# Substitutions in a minibinder against ribosomal protein uL29

The target was large ribosomal subunit protein uL29 from the Cyanobacteriota/Melainabacteria group.

Target sequence: MKVKEVRELSHDEIVSRIVDTRKQIVEMRFALAVRKLESPAKLRNARKSLARLLTIQSEKVRAEGAPEKAAKAEAAPKAPKAKKETAKA

Starting binder: SPEEEERVLSALAKGNPEKLEKFFEENPGISLKTLERGKRVLRAAYKEIVRDIRREAGDDEESKKAAKKEIKLAKKYYELMMAILDEEIRLALQ

Co-folded model of the target and the binder:
Amino acid sequence: MKVKEVRELSHDEIVSRIVDTRKQIVEMRFALAVRKLESPAKLRNARKSLARLLTIQSEKVRAEGAPEKAAKAEAAPKAPKAKKETAKA
Amino acid sequence: SPEEEERVLSALAKGNPEKLEKFFEENPGISLKTLERGKRVLRAAYKEIVRDIRREAGDDEESKKAAKKEIKLAKKYYELMMAILDEEIRLALQ
């Protein structure tokens, strides 16, 4: 909101907007603080979700393109790297 | 229950007691373990907020008064959200 628009407001409207802005600032501070505490787990979960989506996308493309040998030998691309980080890899 | 924890933490991140109360109305049956985790996260977040506000405050009296006012509002929001979590815990123990 620009300064000249603020100058057009009544005293009561300015007071109301100050109260609302203070509430918004507190809400933003909680968002930042909580995000710092949850970020590693959220990133891991998002990476797992992306890997599952990419696996299913590849399966759908392969089924439509139907490479005969790939369909038999590698029926579905596995996502063990994203889902499971084993020594097998 | 990592998905349950993510939903609760996302609701806490909104920093709004009314939205948190609505979240629990729309999401009944949150586990006691997740609610207690939520309390620990909320307490840690509040401590970080107070520390940050004090660190950002200048040395002049006007800056100190503004910091105290901001901390007071953050404390009110923290106490309201903590009371909501405590009530959900009480209901889960019934």
């Amino acid at each position: 909101m620009k300064v000249k628009e603020v100058r057009e407001l009544s005293h009561d409207e300015i007071v109301s907007r100050i109260v609302d802005t203070r509430k918004q600032i507190v809400e933003m501070r909680f968002a930042l603080a909580v995000r710092k505490l949850e970020s590693p787990a959220k990133l891991r979960n998002a990476r797992k979700s992306l890997a599952r989506l990419l696996t299913i996308q590849s399966e759908k493309v392969r089924a439509e393109g139907a490479p005969e040998k790939a369909a038999k030998a590698e029926a579905a691309p596995k996502a063990p790297k994203a889902k499971k980080e084993t020594a097998k890899a | 229950s990592p998905e349950e924890e993510e939903r609760v933490l996302s609701a806490l991140a909104k920093g709004n007691p009314e939205k948190l109360e609505k979240f629990f109305e729309e999401n009944p049956g949150i586990s006691l373990k997740t609610l207690e985790r939520g309390k620990r996260v909320l307490r840690a977040a509040y401590k970080e907020i107070v520390r940050d506000i004090r660190r950002e405050a200048g040395d002049d009296e006007e800056s100190k008064k503004a910091a105290k006012k901001e901390i007071k509002l953050a404390k009110k929001y923290y106490e309201l959200m903590m009371a909501i979590l405590d009530e959900e815990i009480r209901l889960a123990l019934q």

All structures and binding outcomes here are model predictions, not measurements.

## Ser10 to Asp

The first variant put aspartate in place of the binder's Ser10, which grazed target Glu38 and Lys42 from helix 1. The predicted verdict was greatly improved binding, and this became the reference. Asp10 had no consistent partner, although binder Glu25 and Glu48 picked up target Lys83 and Ala33. Extra negative charge may suit this basic target, but the contacts did not explain so large a gain.

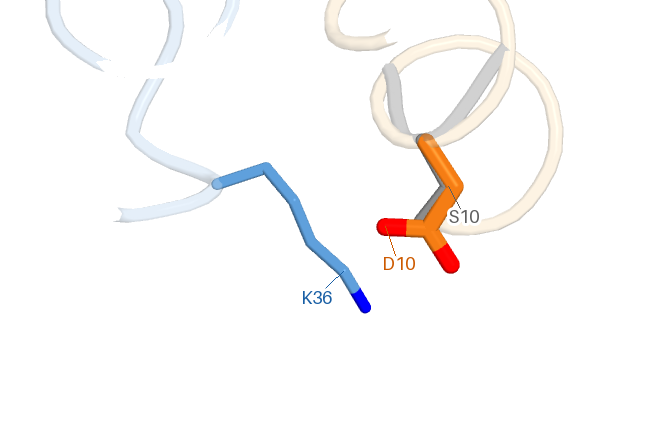
Ser10 (gray, overlaid on the new pose) and its aspartate replacement (orange), with target Lys36 (blue). Only one of the repeated predictions is pictured each time, with dashes for its possible hydrogen bonds; the discussion ignores those that don't recur across predictions.

## Ala83 to Tyr

Tyrosine went in place of Ala83, a helix 4 residue clear of the target. Calculations indicated a neutral effect on complex formation, so the reference stood. The ring reached target Pro80 while binder Glu25 lost target Lys83, perhaps an even trade.

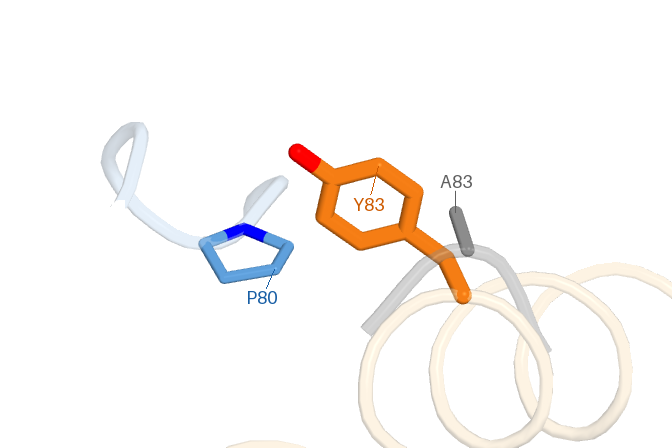
Tyrosine in place of Ala83, with target Pro80.

## Ala74 to Met

Methionine in place of Ala74 lengthened a helix 4 side chain that only brushed target Val26 and Phe30. Severe impairment of binding was predicted. Met74 pressed against both residues and Arg29, but binder Lys69 and Glu25 lost contacts. The extra bulk probably crowded an already close fit.

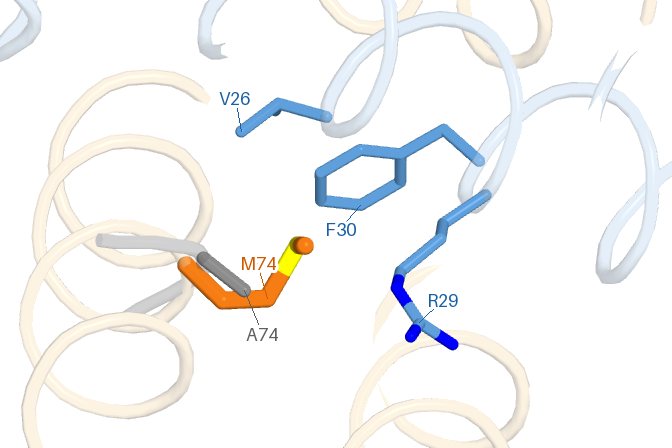
Methionine in place of Ala74, with target Val26, Arg29 and Phe30.

## Phe24 to Asp, Leu73 to Val, Met81 to Val

This variant had aspartate in place of Phe24, off the interface in helix 2, and valine in place of both Leu73 and Met81 in helix 4. Leu73 had touched target Arg22, Val26, Ala75 and Ala76, and Met81 target Phe30. The modelled verdict was sharply reduced binding.

Val73 kept only Val26, and Val81 fell short of the target. The binder moved, breaking hydrogen bonds from its Ala13 to target Ala31 and its Asn16 to target Glu27. Lost hydrophobic coverage and a disturbed binder fold were both plausible causes.

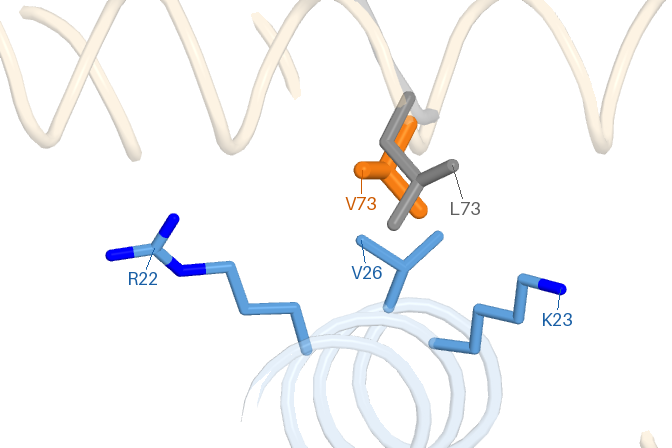
Valine in place of the overlaid Leu73, with target Arg22, Lys23 and Val26.

## Leu9 to Phe, Gly15 to Arg, Leu80 to Glu

Phenylalanine went in place of Leu9, arginine in place of loop residue Gly15, and glutamate in place of Leu80. Leu9 had skimmed target Val34, Gly15 had skimmed Glu27 and Phe30, and Leu80 had rested on Pro77, Ala79 and Pro80. Calculations strongly disfavored this complex.

Phe9 met target Glu38, but Arg15 and Glu80 found no partners. The repositioned binder lost the same hydrogen bonds and brought its Lys14 and Arg37 near target Arg35 and Arg44, where repulsion may have added to the cost.

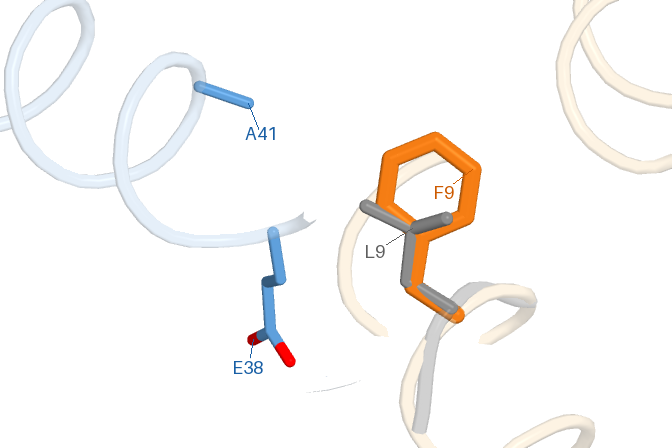
Phenylalanine in place of the overlaid Leu9, with target Glu38 and Ala41.

## Pro17 to Gln, Glu87 to Leu, Ala92 to Leu

The binder received glutamine in place of Pro17 and leucine in place of Glu87 and Ala92. Pro17 had touched target Pro77, Glu87 nothing consistently, and Ala92 just the edge of target Lys88. Predicted binding was impaired. None of the new residues engaged the target, and the Ala13 and Asn16 hydrogen bonds broke as the binder moved. Proline may have braced the start of helix 2, though its role was not isolated.

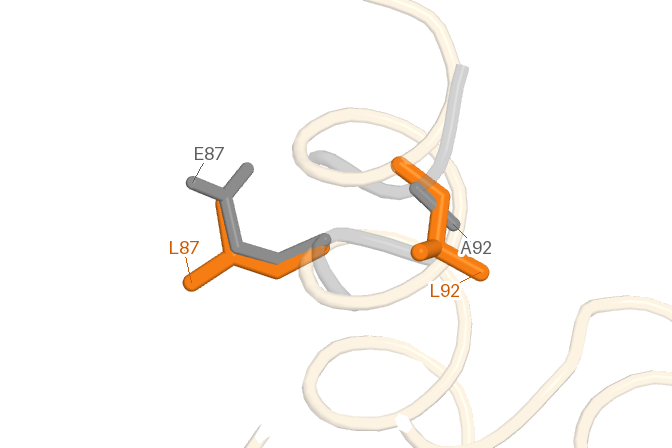
Leucines in place of the overlaid Glu87 and Ala92, with no target residue close enough to show.

## Ile53 to Asp

Aspartate in place of Ile53 charged a helix 3 position that had lain against target Arg29. The computed verdict was reduced binding. Asp53 formed salt bridges with target Arg29 and Arg47, but the binder shifted, its Glu56 lost Arg29, and its Ile49 lost target Ala33. The new carboxylate apparently displaced an existing one while sacrificing nonpolar contact.

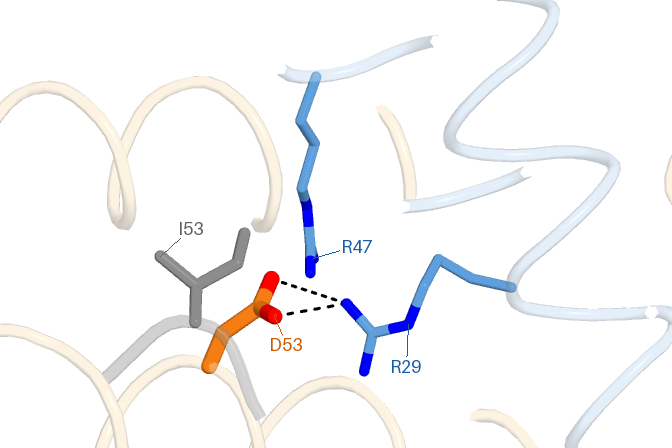
Aspartate in place of Ile53, with target Arg29 and Arg47.

## Ile53 to Val, Glu62 to Ala, Ala66 to Glu

Next came valine in place of Ile53, beside target Arg29, with alanine in place of Glu62 and glutamate in place of Ala66, two helix 4 residues without partners. Calculations favored complex formation, making this the new reference.

Val53 preserved the Arg29 contact, and Ala62 remained free. Glu66 formed a salt bridge with target Arg22 and leaned on Leu54. That pairing was the likeliest benefit, although the substitutions were not tested separately.

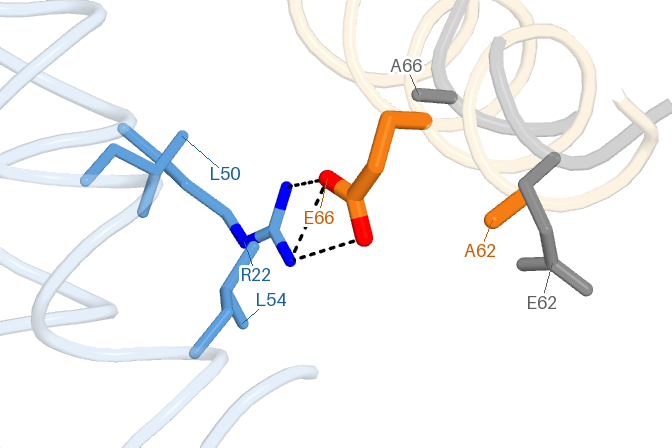
Glutamate in place of Ala66 and alanine in place of Glu62, with target Arg22, Leu50 and Leu54.

## Leu73 to Val

Valine in place of Leu73 was now tried alone, where leucine touched target Arg22, Val26 and Ala75. Impaired binding followed in the model. Val73 again held only Val26, and new contacts by neighboring binder residues did not compensate. Leucine's longer reach seemed to matter, as perhaps did its greater helix propensity.

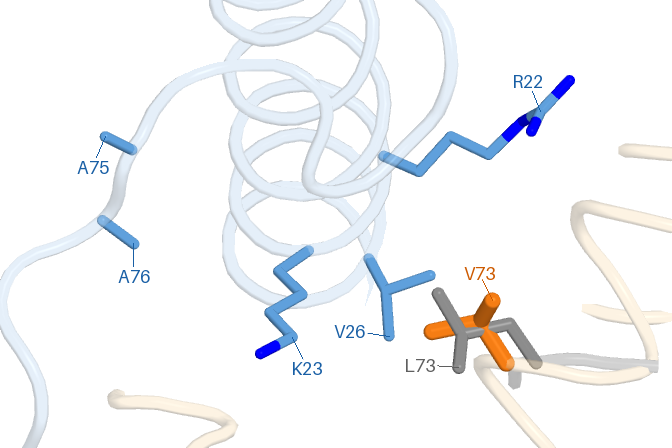
Valine in place of Leu73, with target Arg22, Lys23, Val26, Ala75 and Ala76.

## Lys14 to Gln, Glu21 to Lys, Leu80 to Met

This variant carried glutamine in place of Lys14, lysine in place of Glu21 and methionine in place of Leu80. The old residues had grazed target Glu27, touched Pro80 and touched Pro77, respectively. The predicted verdict was essentially unchanged binding, and the reference stayed.

Gln14 still grazed Glu27, while Lys21 and Met80 let go of the target's prolines, suggesting those contacts were dispensable. In the adjusted pose, binder Tyr77 left target Phe30, possibly offset by Leu73 and Ala74 reaching target Lys23 and Val26.

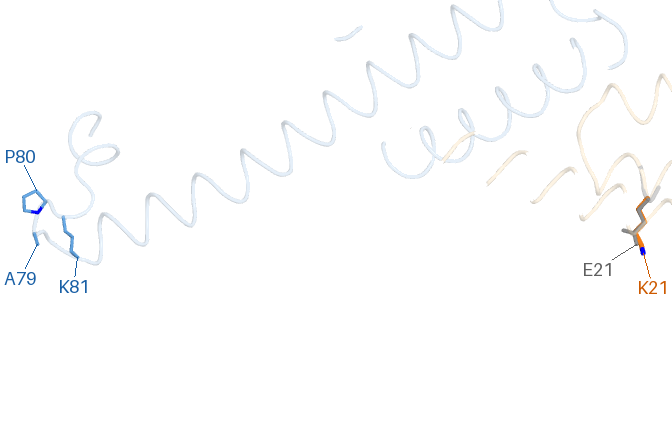
Lysine in place of Glu21, with target Ala79, Pro80 and Lys81.

## Ala13 to Leu, Glu66 to Pro, Ala83 to Met

Leucine went in place of Ala13, proline in place of Glu66 and methionine in place of the unengaged Ala83. Ala13 had nestled against target Val34 and Arg35, its backbone hydrogen-bonded to Ala31, while Glu66 had held Arg22 and Leu54. Calculations strongly disfavored the complex.

Leu13 touched the same residues without the hydrogen bond, and neither Pro66 nor Met83 reached the target. The binder shifted, and its Glu6 and Asp10 lost the salt bridges they made with target Arg35 in the reference. Crowding at position 13 and a helix-disrupting proline could both have contributed.

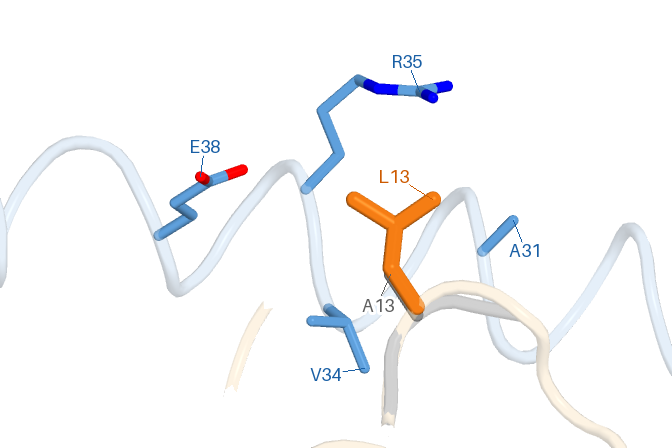
Leucine in place of the overlaid Ala13, with target Ala31, Val34, Arg35 and Glu38.

## Lys69 to Ile

Isoleucine in place of the binder's Lys69 removed a positive charge beside target Arg22. No net effect on binding was predicted, and it was not kept. Ile69 lay against Arg22, but the repulsion it relieved may have been mild, with Glu66 already paired there.

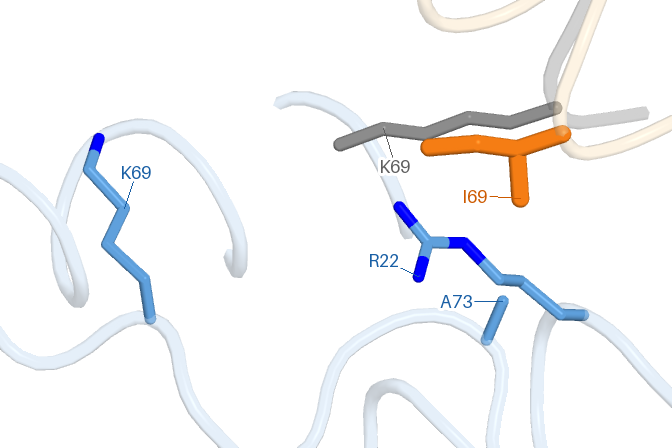
Isoleucine in place of binder Lys69, with the target's Arg22, Lys69 and Ala73.

## Glu6 to Lys

Lysine in place of Glu6 reversed a helix 1 charge that held target Arg35 through a salt bridge and a backbone hydrogen bond. The modelled verdict was unchanged binding, so Glu6 stayed. The binder moved, and both Lys6 and Leu9 lost Arg35. Binder Asp10 may have sufficed as that arginine's partner.

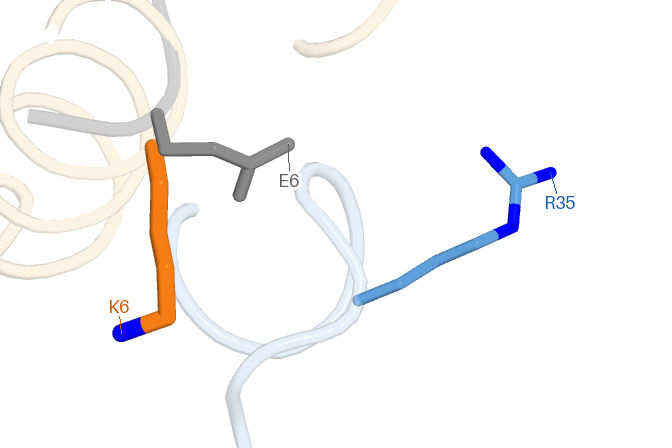
Lysine in place of Glu6, with target Arg35.

## Ala13 to Val, Pro17 to Leu, Glu21 to Ser

Valine went in place of Ala13, leucine in place of Pro17 and serine in place of Glu21. Ala13 had adjoined target Ala31, Val34 and Arg35, while Pro17 and Glu21 had touched target Pro77 and Pro80. Calculations disfavored complex formation.

Leu17 switched to Pro80, which Ser21 hardly reached. Val13 kept its neighbors but lost the backbone hydrogen bond, and binder Tyr77 replaced Asn16 in bonding to target Glu27. A larger residue at 13 may have held the backbones apart, though losing Pro17 was also a candidate.

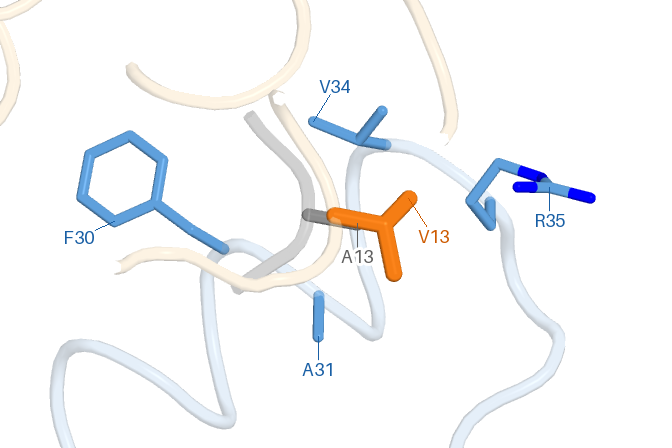
Valine in place of Ala13, with target Phe30, Ala31, Val34 and Arg35.

## Lys14 to Arg

Arginine in place of Lys14 preserved the charge of a residue that skimmed target Glu27. The model showed no net effect on binding, and the reference stood. Despite a change of pose, Arg14 made the same glancing contact, suggesting a peripheral position.

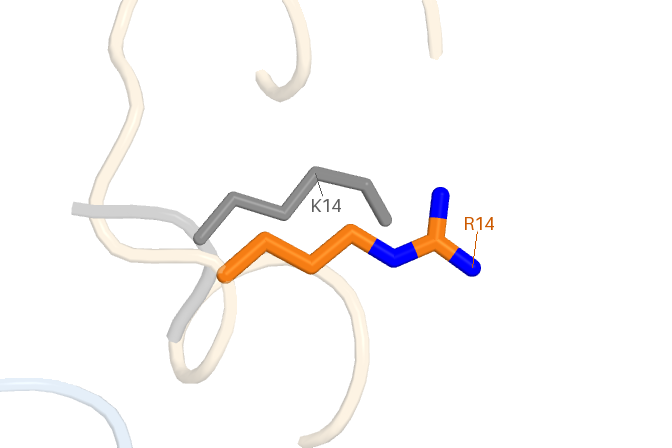
Arginine in place of Lys14, with no target residue close enough to show.

## Leu12 to Pro, Leu73 to Phe, Arg90 to Leu

The binder received proline in place of Leu12, phenylalanine in place of Leu73 and leucine in place of the unengaged Arg90. Leu12 had brushed target Phe30 and Val34, and Leu73 had touched Arg22, Val26 and Ala75. The predicted verdict was greatly reduced binding.

Phe73 traded Ala75 for Ala76, Pro12 only grazed Phe30, and Leu90 stayed free. Binder Glu6, Leu9 and Asp10 all lost target Arg35, which suggested, without proving, that proline distorted helix 1.

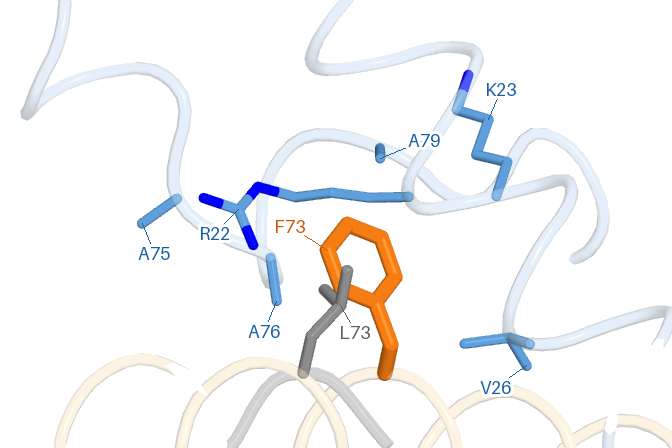
Phenylalanine in place of Leu73, with target Arg22, Lys23, Val26, Ala75, Ala76 and Ala79.

## What this target wants from a binder

The best design carried Asp10, Val53, Ala62 and Glu66, and was predicted to bind far better than the starting binder.

Final sequence: SPEEEERVLDALAKGNPEKLEKFFEENPGISLKTLERGKRVLRAAYKEIVRDVRREAGDDEASKKEAKKEIKLAKKYYELMMAILDEEIRLALQ

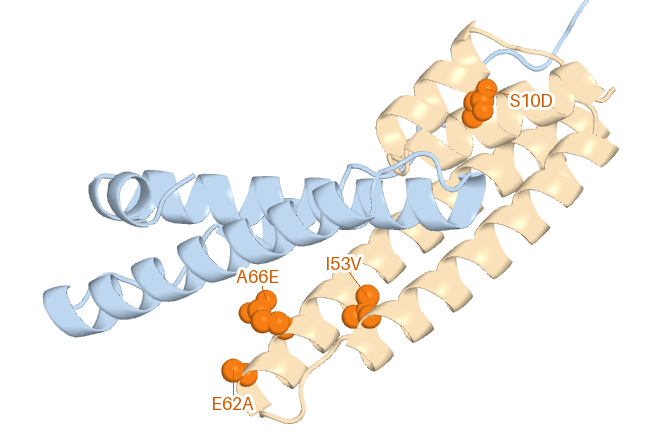
The final complex, with the target pale blue, the binder pale orange and the substituted side chains as orange spheres.

The predictions favored a nonpolar center over target Val26, Phe30, Ala33 and Val34, supplied by binder Val41, Leu42, Ala45, Ile49, Leu73, Tyr77 and Met81. Size mattered: leucine beat valine at 73, and alanine beat methionine at 74. Position 53 did better as a branched hydrophobe than as aspartate.

Around that center, the favored design matched binder acids to target bases: Asp10 to Arg35, Glu48 to Lys36, Glu56 and Glu70 to Arg29, and Glu66 to Arg22. Binder positions 6, 14, 69 and 83 tolerated substitution without a predicted gain.

The models also favored keeping the hydrogen bonds from binder Ala13 and Asn16 to target Ala31 and Glu27. Enlarging Ala13, replacing Pro17 and putting proline into the contacting helices all accompanied poorer predicted binding, though only in combined variants.